Client: The target is a nucleotidyltransferase domain-containing protein from Desulfobacter postgatei, and the binder is a nanobody.

Target sequence: MAEIPNTILKSVKDYILLLNQNGLMISKAFLFGSYAKGNFSDLSDIDLSLVSSQFEGIRFNDRNRIRKYKFQVNSDIEPMPFREEDFTQEDPFVREILETGFRII

Starting design: EVQLVESGGGLVQAGGSLRLSCAASGSVSSVFGIGWYRQAPGKQRVVVASIHLYIGEMYSNSVKGRFTISRDNAKNTVYLQMNSLKPEDTAVYYCWLSDDSLNDYWGQGTQVTVSS

Computed backbone of the complex, before any changes:
Amino acid sequence: MAEIPNTILKSVKDYILLLNQNGLMISKAFLFGSYAKGNFSDLSDIDLSLVSSQFEGIRFNDRNRIRKYKFQVNSDIEPMPFREEDFTQEDPFVREILETGFRII
Amino acid sequence: EVQLVESGGGLVQAGGSLRLSCAASGSVSSVFGIGWYRQAPGKQRVVVASIHLYIGEMYSNSVKGRFTISRDNAKNTVYLQMNSLKPEDTAVYYCWLSDDSLNDYWGQGTQVTVSS
Repeated sequence: MAEIPNTILKSVKDYILLLNQNGLMISKAFLFGSYAKGNFSDLSDIDLSLVSSQFEGIRFNDRNRIRKYKFQVNSDIEPMPFREEDFTQEDPFVREILETGFRII
Repeated sequence: EVQLVESGGGLVQAGGSLRLSCAASGSVSSVFGIGWYRQAPGKQRVVVASIHLYIGEMYSNSVKGRFTISRDNAKNTVYLQMNSLKPEDTAVYYCWLSDDSLNDYWGQGTQVTVSS
């Protein structure tokens, strides 16, 4: 079984709900990286893809909108924003997330 | 296969209330997310409210405090209670369900019209 620690899942839940409280509606979310692969340590980042129609597709702006909230929840969270139309199998990075990631939303 | 049937739409005056229902049938035990989207004329279909396995309930900013999503697992039914309706809420409302395999299922839609 995929064995994501409950503390990590709680951190991710709290982060997504904090974004929602601040006006951002997430439509899809996946853990990827070491937590999705099961090879994590205490020092591992929590790599989290976030999909929303409210992202504009400019990486700097989209990341700036959401990074500050991690410090209220868990600073190990590394959020990666995507527009709906960019989160498709045509992007090899997204394809790997879809095939190997742990689905949150 | 999952089949979704909406009901409860209609015409209502601003300030009024409606309750939408969506009955889900088929392989509903694989539900990962369930909720409501809406599409106004000439606009994209957008999420209004949803319930997700790991997160719980989420609402778009435009409906927070006015709309409430709920689910009756025994009846395999999801509801959207819509209060304090505004003309801007006029849209076709779609029930949505996502399973564990990222398959999305949609109802046929129910019209909600809010007159001023």

How does the design sit?

Consultant: All structures and binding outcomes here come from computation rather than experiment. Numbering is sequential along each chain, with no antibody scheme.

The binder's CDR2 lies between a target helix and the target's final strand. Its Ile55 packs against target Lys13, Ile16, Leu17, Ile104 and Ile105, and its Met58 against Asn20, Met25 and Ile105. Phe32 in CDR1 rests on that strand, CDR3 meets target Arg103, and the framework reaches target Asn20, Gly23 and Met25. Each mutant is compared with the parent, meaning the best design so far.

Client: What does F32I/L102F/D104T do, across CDR1 and CDR3?

Consultant: It underperforms badly in silico. In the parent, Phe32 covers target Arg103, Ile104 and Ile105, binder Leu102 meets target Phe30 and Arg103, and binder Asp104 grazes target Lys28. The mutant has no reliable placement, so I cannot say which loss matters.

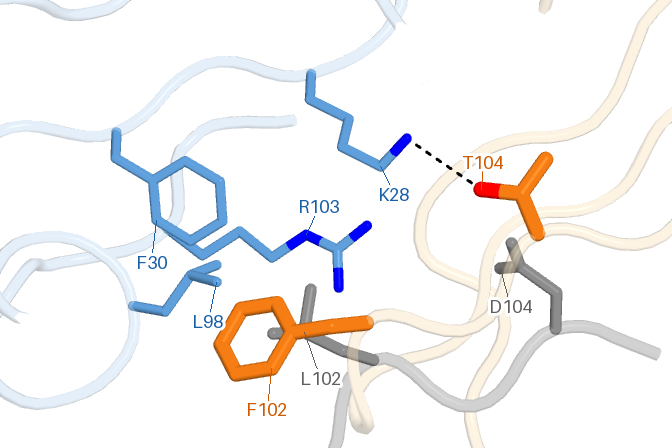
L102F and D104T near target Lys28, Phe30 and Arg103, with old side chains gray, new ones orange and target residues blue. Only one of the repeated predictions is pictured each time, with dashes for its possible hydrogen bonds; the discussion ignores those that don't recur across predictions.

Client: And F32E/S50I?

Consultant: This is a far poorer predicted binder, with no dependable pose. Glutamate puts a charge where Phe32 meets two target isoleucines, which may be costly even beside target Arg103. But Ser50 in CDR2, which skims target Met25, also grows and could share the blame.

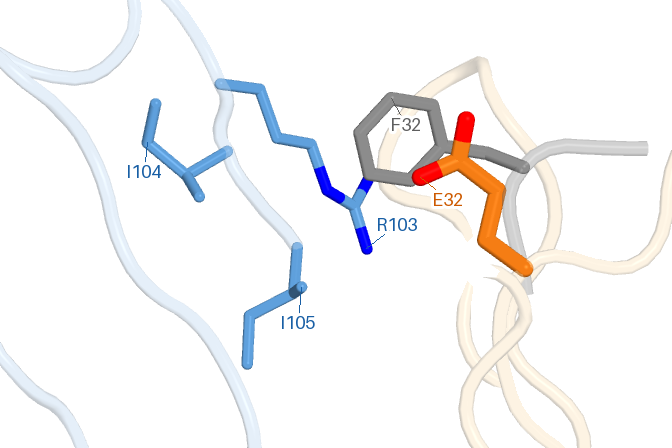
F32E beside target Arg103, Ile104 and Ile105.

Client: How about F32W/Y54V?

Consultant: It underperforms the parent in silico. Trp32 keeps target Arg103 but loses Ile104 and Ile105. In CDR2, Tyr54 lies against target Phe102 and Ile104, whereas Val54 only brushes the surface. Both substitutions thin the packing along the strand, a plausible cause.

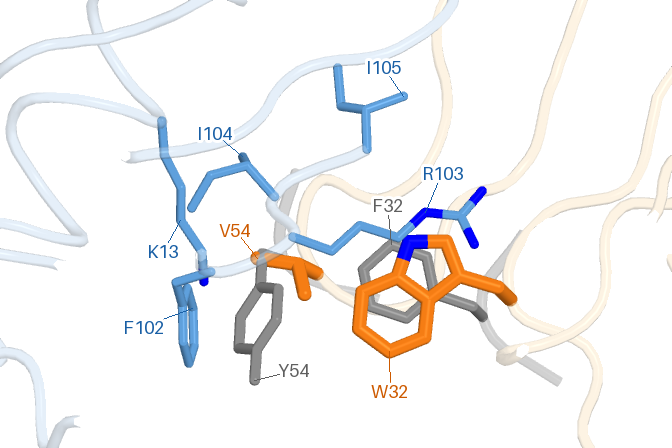
F32W and Y54V with target Lys13 and Phe102 through Ile105.

Client: What happens with F32Y/I55H?

Consultant: Predicted binding is much poorer, and the mutant's position is uncertain. Tyrosine adds a hydroxyl to the binder's ring at 32, while histidine replaces Ile55 amid target Ile16, Leu17 and Ile105. That greasy surface may resist the added polarity.

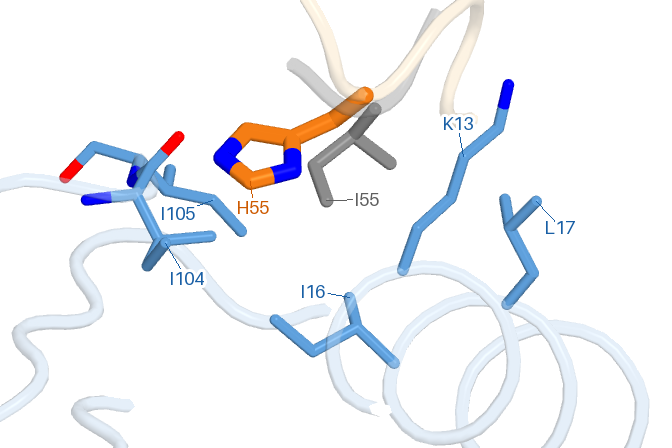
I55H laid onto the parent's pose, among target Lys13, Ile16, Leu17, Ile104 and Ile105.

Client: And H52F/I55D/M58Y, all in CDR2?

Consultant: In silico it falls far below the parent, with no trustworthy pose. All three original side chains touch target Ile105. Burying aspartate's charge at 55 is a likely penalty, though the larger rings at 52 and 58 could also crowd the site.

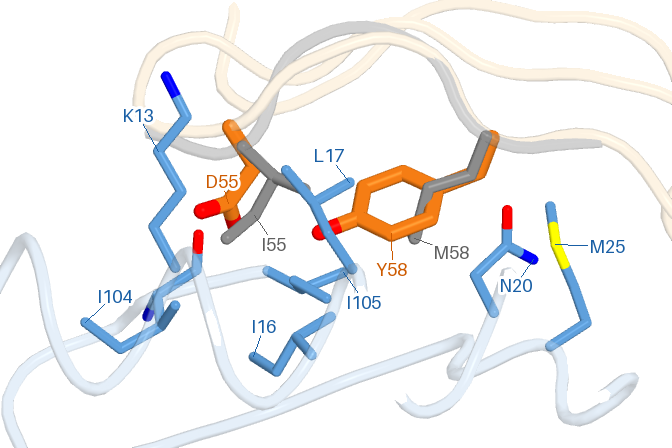
I55D and M58Y overlaid on the parent's pose, near target Ile16, Leu17, Met25 and Ile105.

Client: What about M58L/D99N?

Consultant: It outperforms the starting design in silico and becomes the parent. Leu58 keeps target Asn20 and Met25 and trades Ile105 for Ile16. In CDR3, Asp99 has a backbone hydrogen bond with target Arg103, which Asn99 only grazes. Leucine's fit against the helix seems the likelier benefit, but the substitutions come together.

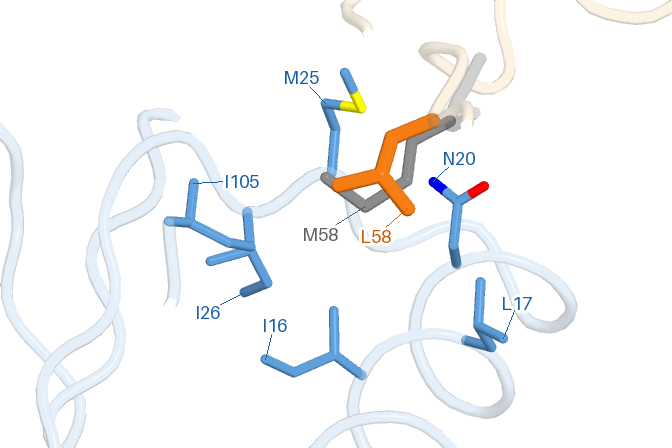
M58L among target Ile16, Asn20, Met25 and Ile105.

Client: How does F32N/S50A/L58K compare with that?

Consultant: It is a much poorer predicted binder and cannot be placed reliably. The binder gives up its ring on the target strand and its hydroxyl near target Met25, and gains a charge where Leu58 meets target Ile16. Lost hydrophobic packing is a reasonable guess.

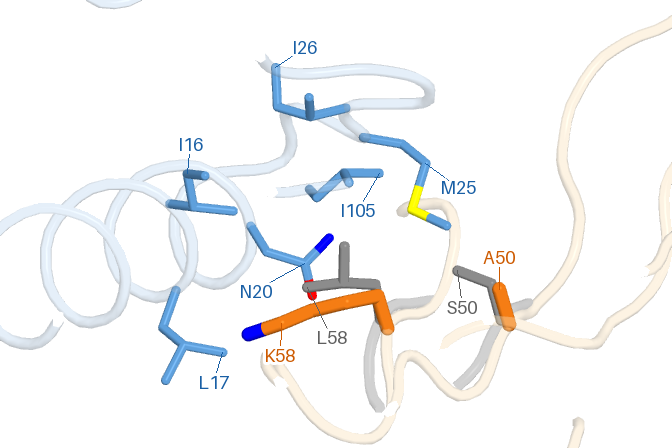
L58K and S50A on the parent's pose, near target Ile16, Asn20 and Met25.

Client: And L58K/Y59T?

Consultant: This also underperforms heavily in silico, without a credible pose. Binder Tyr59, in CDR2, has a backbone hydrogen bond with target Asn20, which threonine could in principle keep. Suspicion falls on Lys58 in a largely nonpolar spot, although neither mutant containing it isolates it.

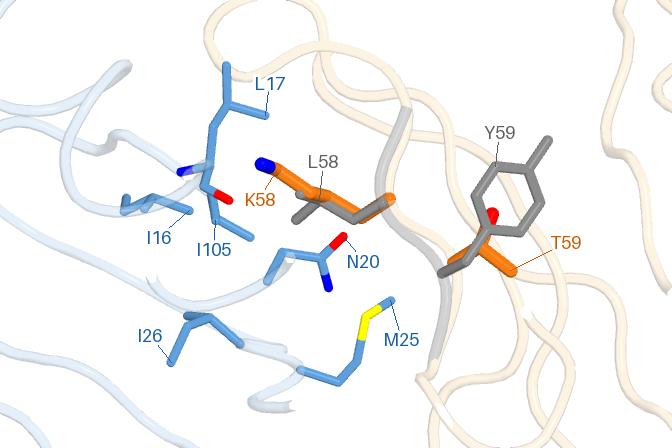
L58K and Y59T laid onto the parent's pose, by target Ile16, Asn20 and Met25.

Client: What comes of S50W/L58Y/W96Y?

Consultant: A far poorer predicted binder, with its placement unresolved. Binder Ser50 and Leu58 both adjoin target Met25, so two bulky rings may compete for room. Trp96 in CDR3 only skims target Arg103, and the effect of replacing it is unclear.

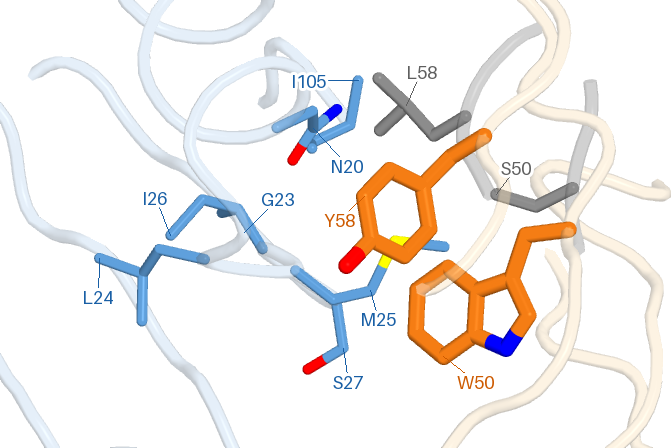
L58Y and S50W around target Asn20, Met25 and Ser27.

Client: And F32L/H52N/Y54F?

Consultant: It performs about level in silico, so the parent stays. Leu32 and Phe54 keep their predecessors' strand contacts. Asn52 still touches target Ile105 and adds a hydrogen bond to the Ile104 backbone, while binder Ser98 loses its bond to target Arg103. Gain and loss may cancel.

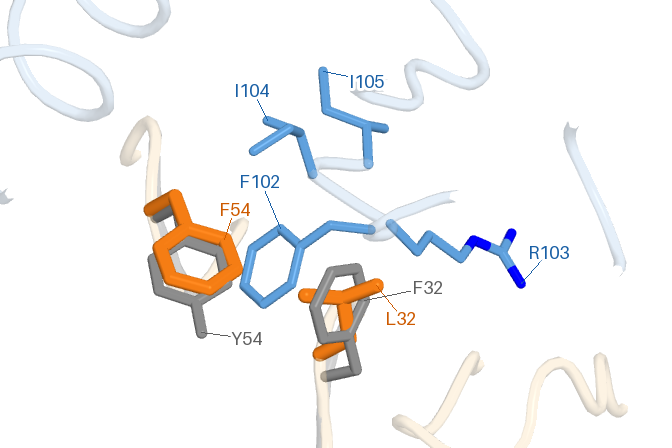
Y54F and F32L along target Phe102 through Ile105.

Client: How does S50T/I55V fare?

Consultant: It is a better predicted binder, and both substitutions carry forward. Thr50 rests against target Met25, which serine hardly reaches. Val55 keeps target Ile16, Leu17 and Ile105 but drops Lys13 and Ile104. The smaller hydrophobe may seat more easily, or threonine's extra methyl may help.

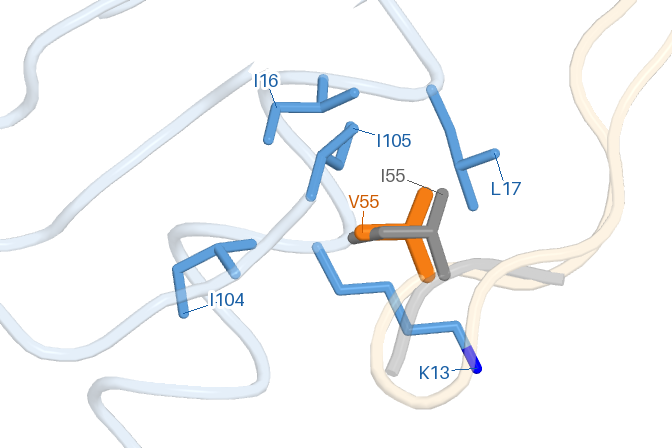
I55V among target Lys13, Ile16, Leu17, Ile104 and Ile105.

Client: What about I34V/Y54F/S98V?

Consultant: This mutant outperforms the parent in silico and replaces it. Position 34 in CDR1 has no steady target contact either way, and Phe54 retains target Phe102 and Ile104. In CDR3, Val98 packs against target Arg103 where serine makes a hydrogen bond, and binder Asp104 gains a salt bridge to that arginine. Meanwhile, binder Asn99 and Leu102 lose contacts with target Arg103 and Phe30, respectively. Engaging both the arginine's carbon stem and its charge may explain the gain, though no substitution is isolated.

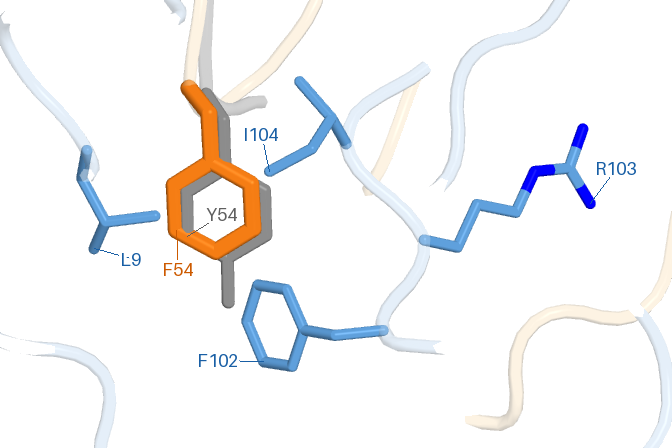
Y54F near target Leu9, Phe102, Arg103 and Ile104.

Client: And V55D/L58I/Y59E?

Consultant: It underperforms by a wide margin in silico, with no convincing pose. Aspartate replaces valine against target Ile16, Leu17 and Ile105, where shedding its water is probably expensive. Reshaping Leu58 and adding another charge at 59, both beside target Asn20, may contribute.

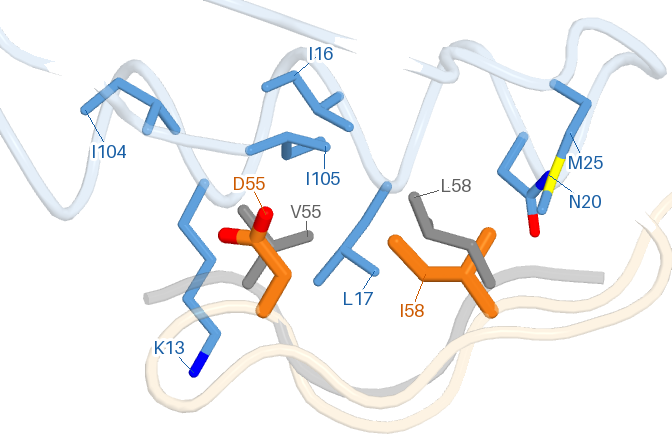
V55D and L58I overlaid on the parent's pose, near target Ile16, Leu17, Met25 and Ile105.

Client: What does L58M/V98A do?

Consultant: It makes a poorer predicted binder. Met58 adds target Leu17 and Ile105 to leucine's contacts, and binder Val55 picks up target Lys13, but Ala98 loses hold of target Arg103. Either that loss outweighs the additions, or flexible methionine suits the site less despite touching more of it.

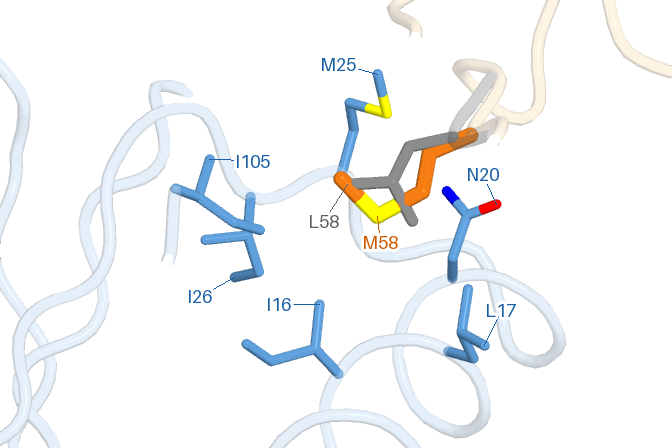
L58M among target Ile16, Leu17, Asn20, Met25 and Ile105.

Client: And L58I/Y59F?

Consultant: Predicted binding is far poorer. Ile58 keeps target Asn20 and Met25 but loses Ile16, while Phe59 preserves the backbone bond to Asn20. Branching closer to the backbone may spoil the fit at 58, or the hydroxyl at 59 may matter. The contacts do not fully explain so large a drop.

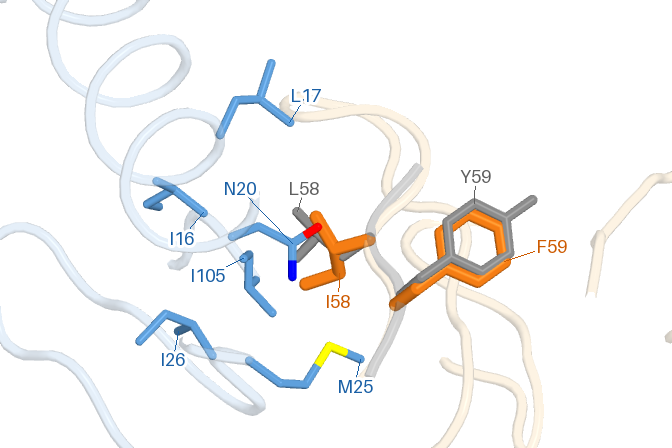
L58I and Y59F beside target Ile16, Asn20 and Met25.

Client: How about F32Y/F54I/L58E?

Consultant: It underperforms severely in silico and has no reliable pose. The substitutions add a hydroxyl by the target strand, remove the ring against target Phe102, and put a charge near target Ile16 and Met25. Any of these could disrupt nonpolar packing.

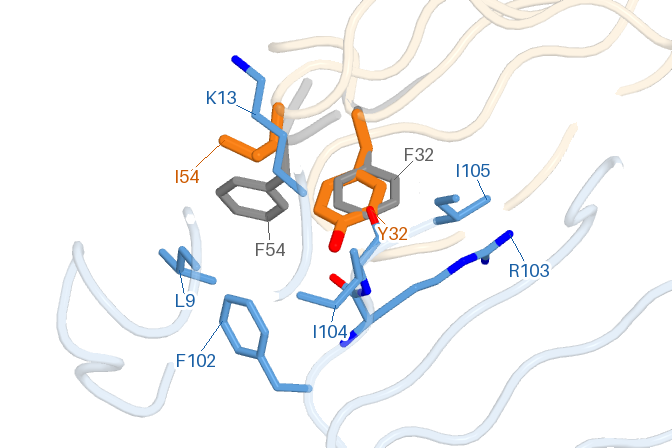
F32Y and F54I on the parent's pose, along target Phe102 through Ile105.

Client: And T50S/E57I/L102T?

Consultant: It outperforms the parent in silico, and all three substitutions are kept. In this parent Thr50 only grazes target Met25, as does serine. Position 57 in CDR2 skims target Leu17 and Asn20 before and after, and binder Thr102 touches target Arg103 less than leucine does. Removing a charge near the helix might help, but the contacts offer no clear explanation.

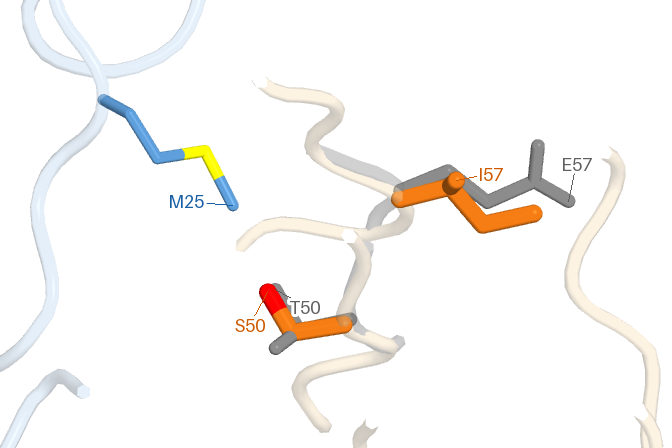
E57I and T50S with target Met25.

Client: Which design is best overall?

Consultant: That last mutant, a far better predicted binder than the start, with a confidently modelled interface. It carries I34V/Y54F/I55V/E57I/M58L/S98V/D99N/L102T.

Final design: EVQLVESGGGLVQAGGSLRLSCAASGSVSSVFGVGWYRQAPGKQRVVVASIHLFVGILYSNSVKGRFTISRDNAKNTVYLQMNSLKPEDTAVYYCWLVNDSTNDYWGQGTQVTVSS

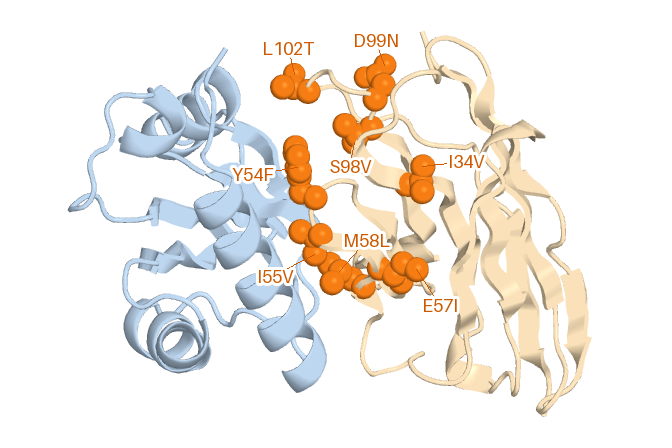
The final complex, with the target pale blue, the binder pale orange and side chains that differ from the start as orange spheres.

Client: So what does this target want from a binder?

Consultant: The predictions favor closely fitted hydrophobic side chains in CDR2: Val55 against target Ile16, Leu17 and Ile105, and Leu58 against target Ile16, Asn20 and Met25. Along the target's final strand they favor binder Phe32, His52 and an aromatic ring at 54, with Leu32 and Asn52 tolerated in combination. Target Arg103 is best met by binder Val98 for packing and Asp104 for a salt bridge, while binder Tyr59 and Lys64 hydrogen-bond to target Asn20.

They disfavor mutants with charged or polar residues at 55, and those with a charge, tyrosine or even isoleucine at 58. The same goes for polar residues, tryptophan or isoleucine at 32, loss of the ring at 54, and alanine at 98. Every mutant combines substitutions, so these preferences are inferred, but the pattern is to keep the central patch nonpolar and match its shape.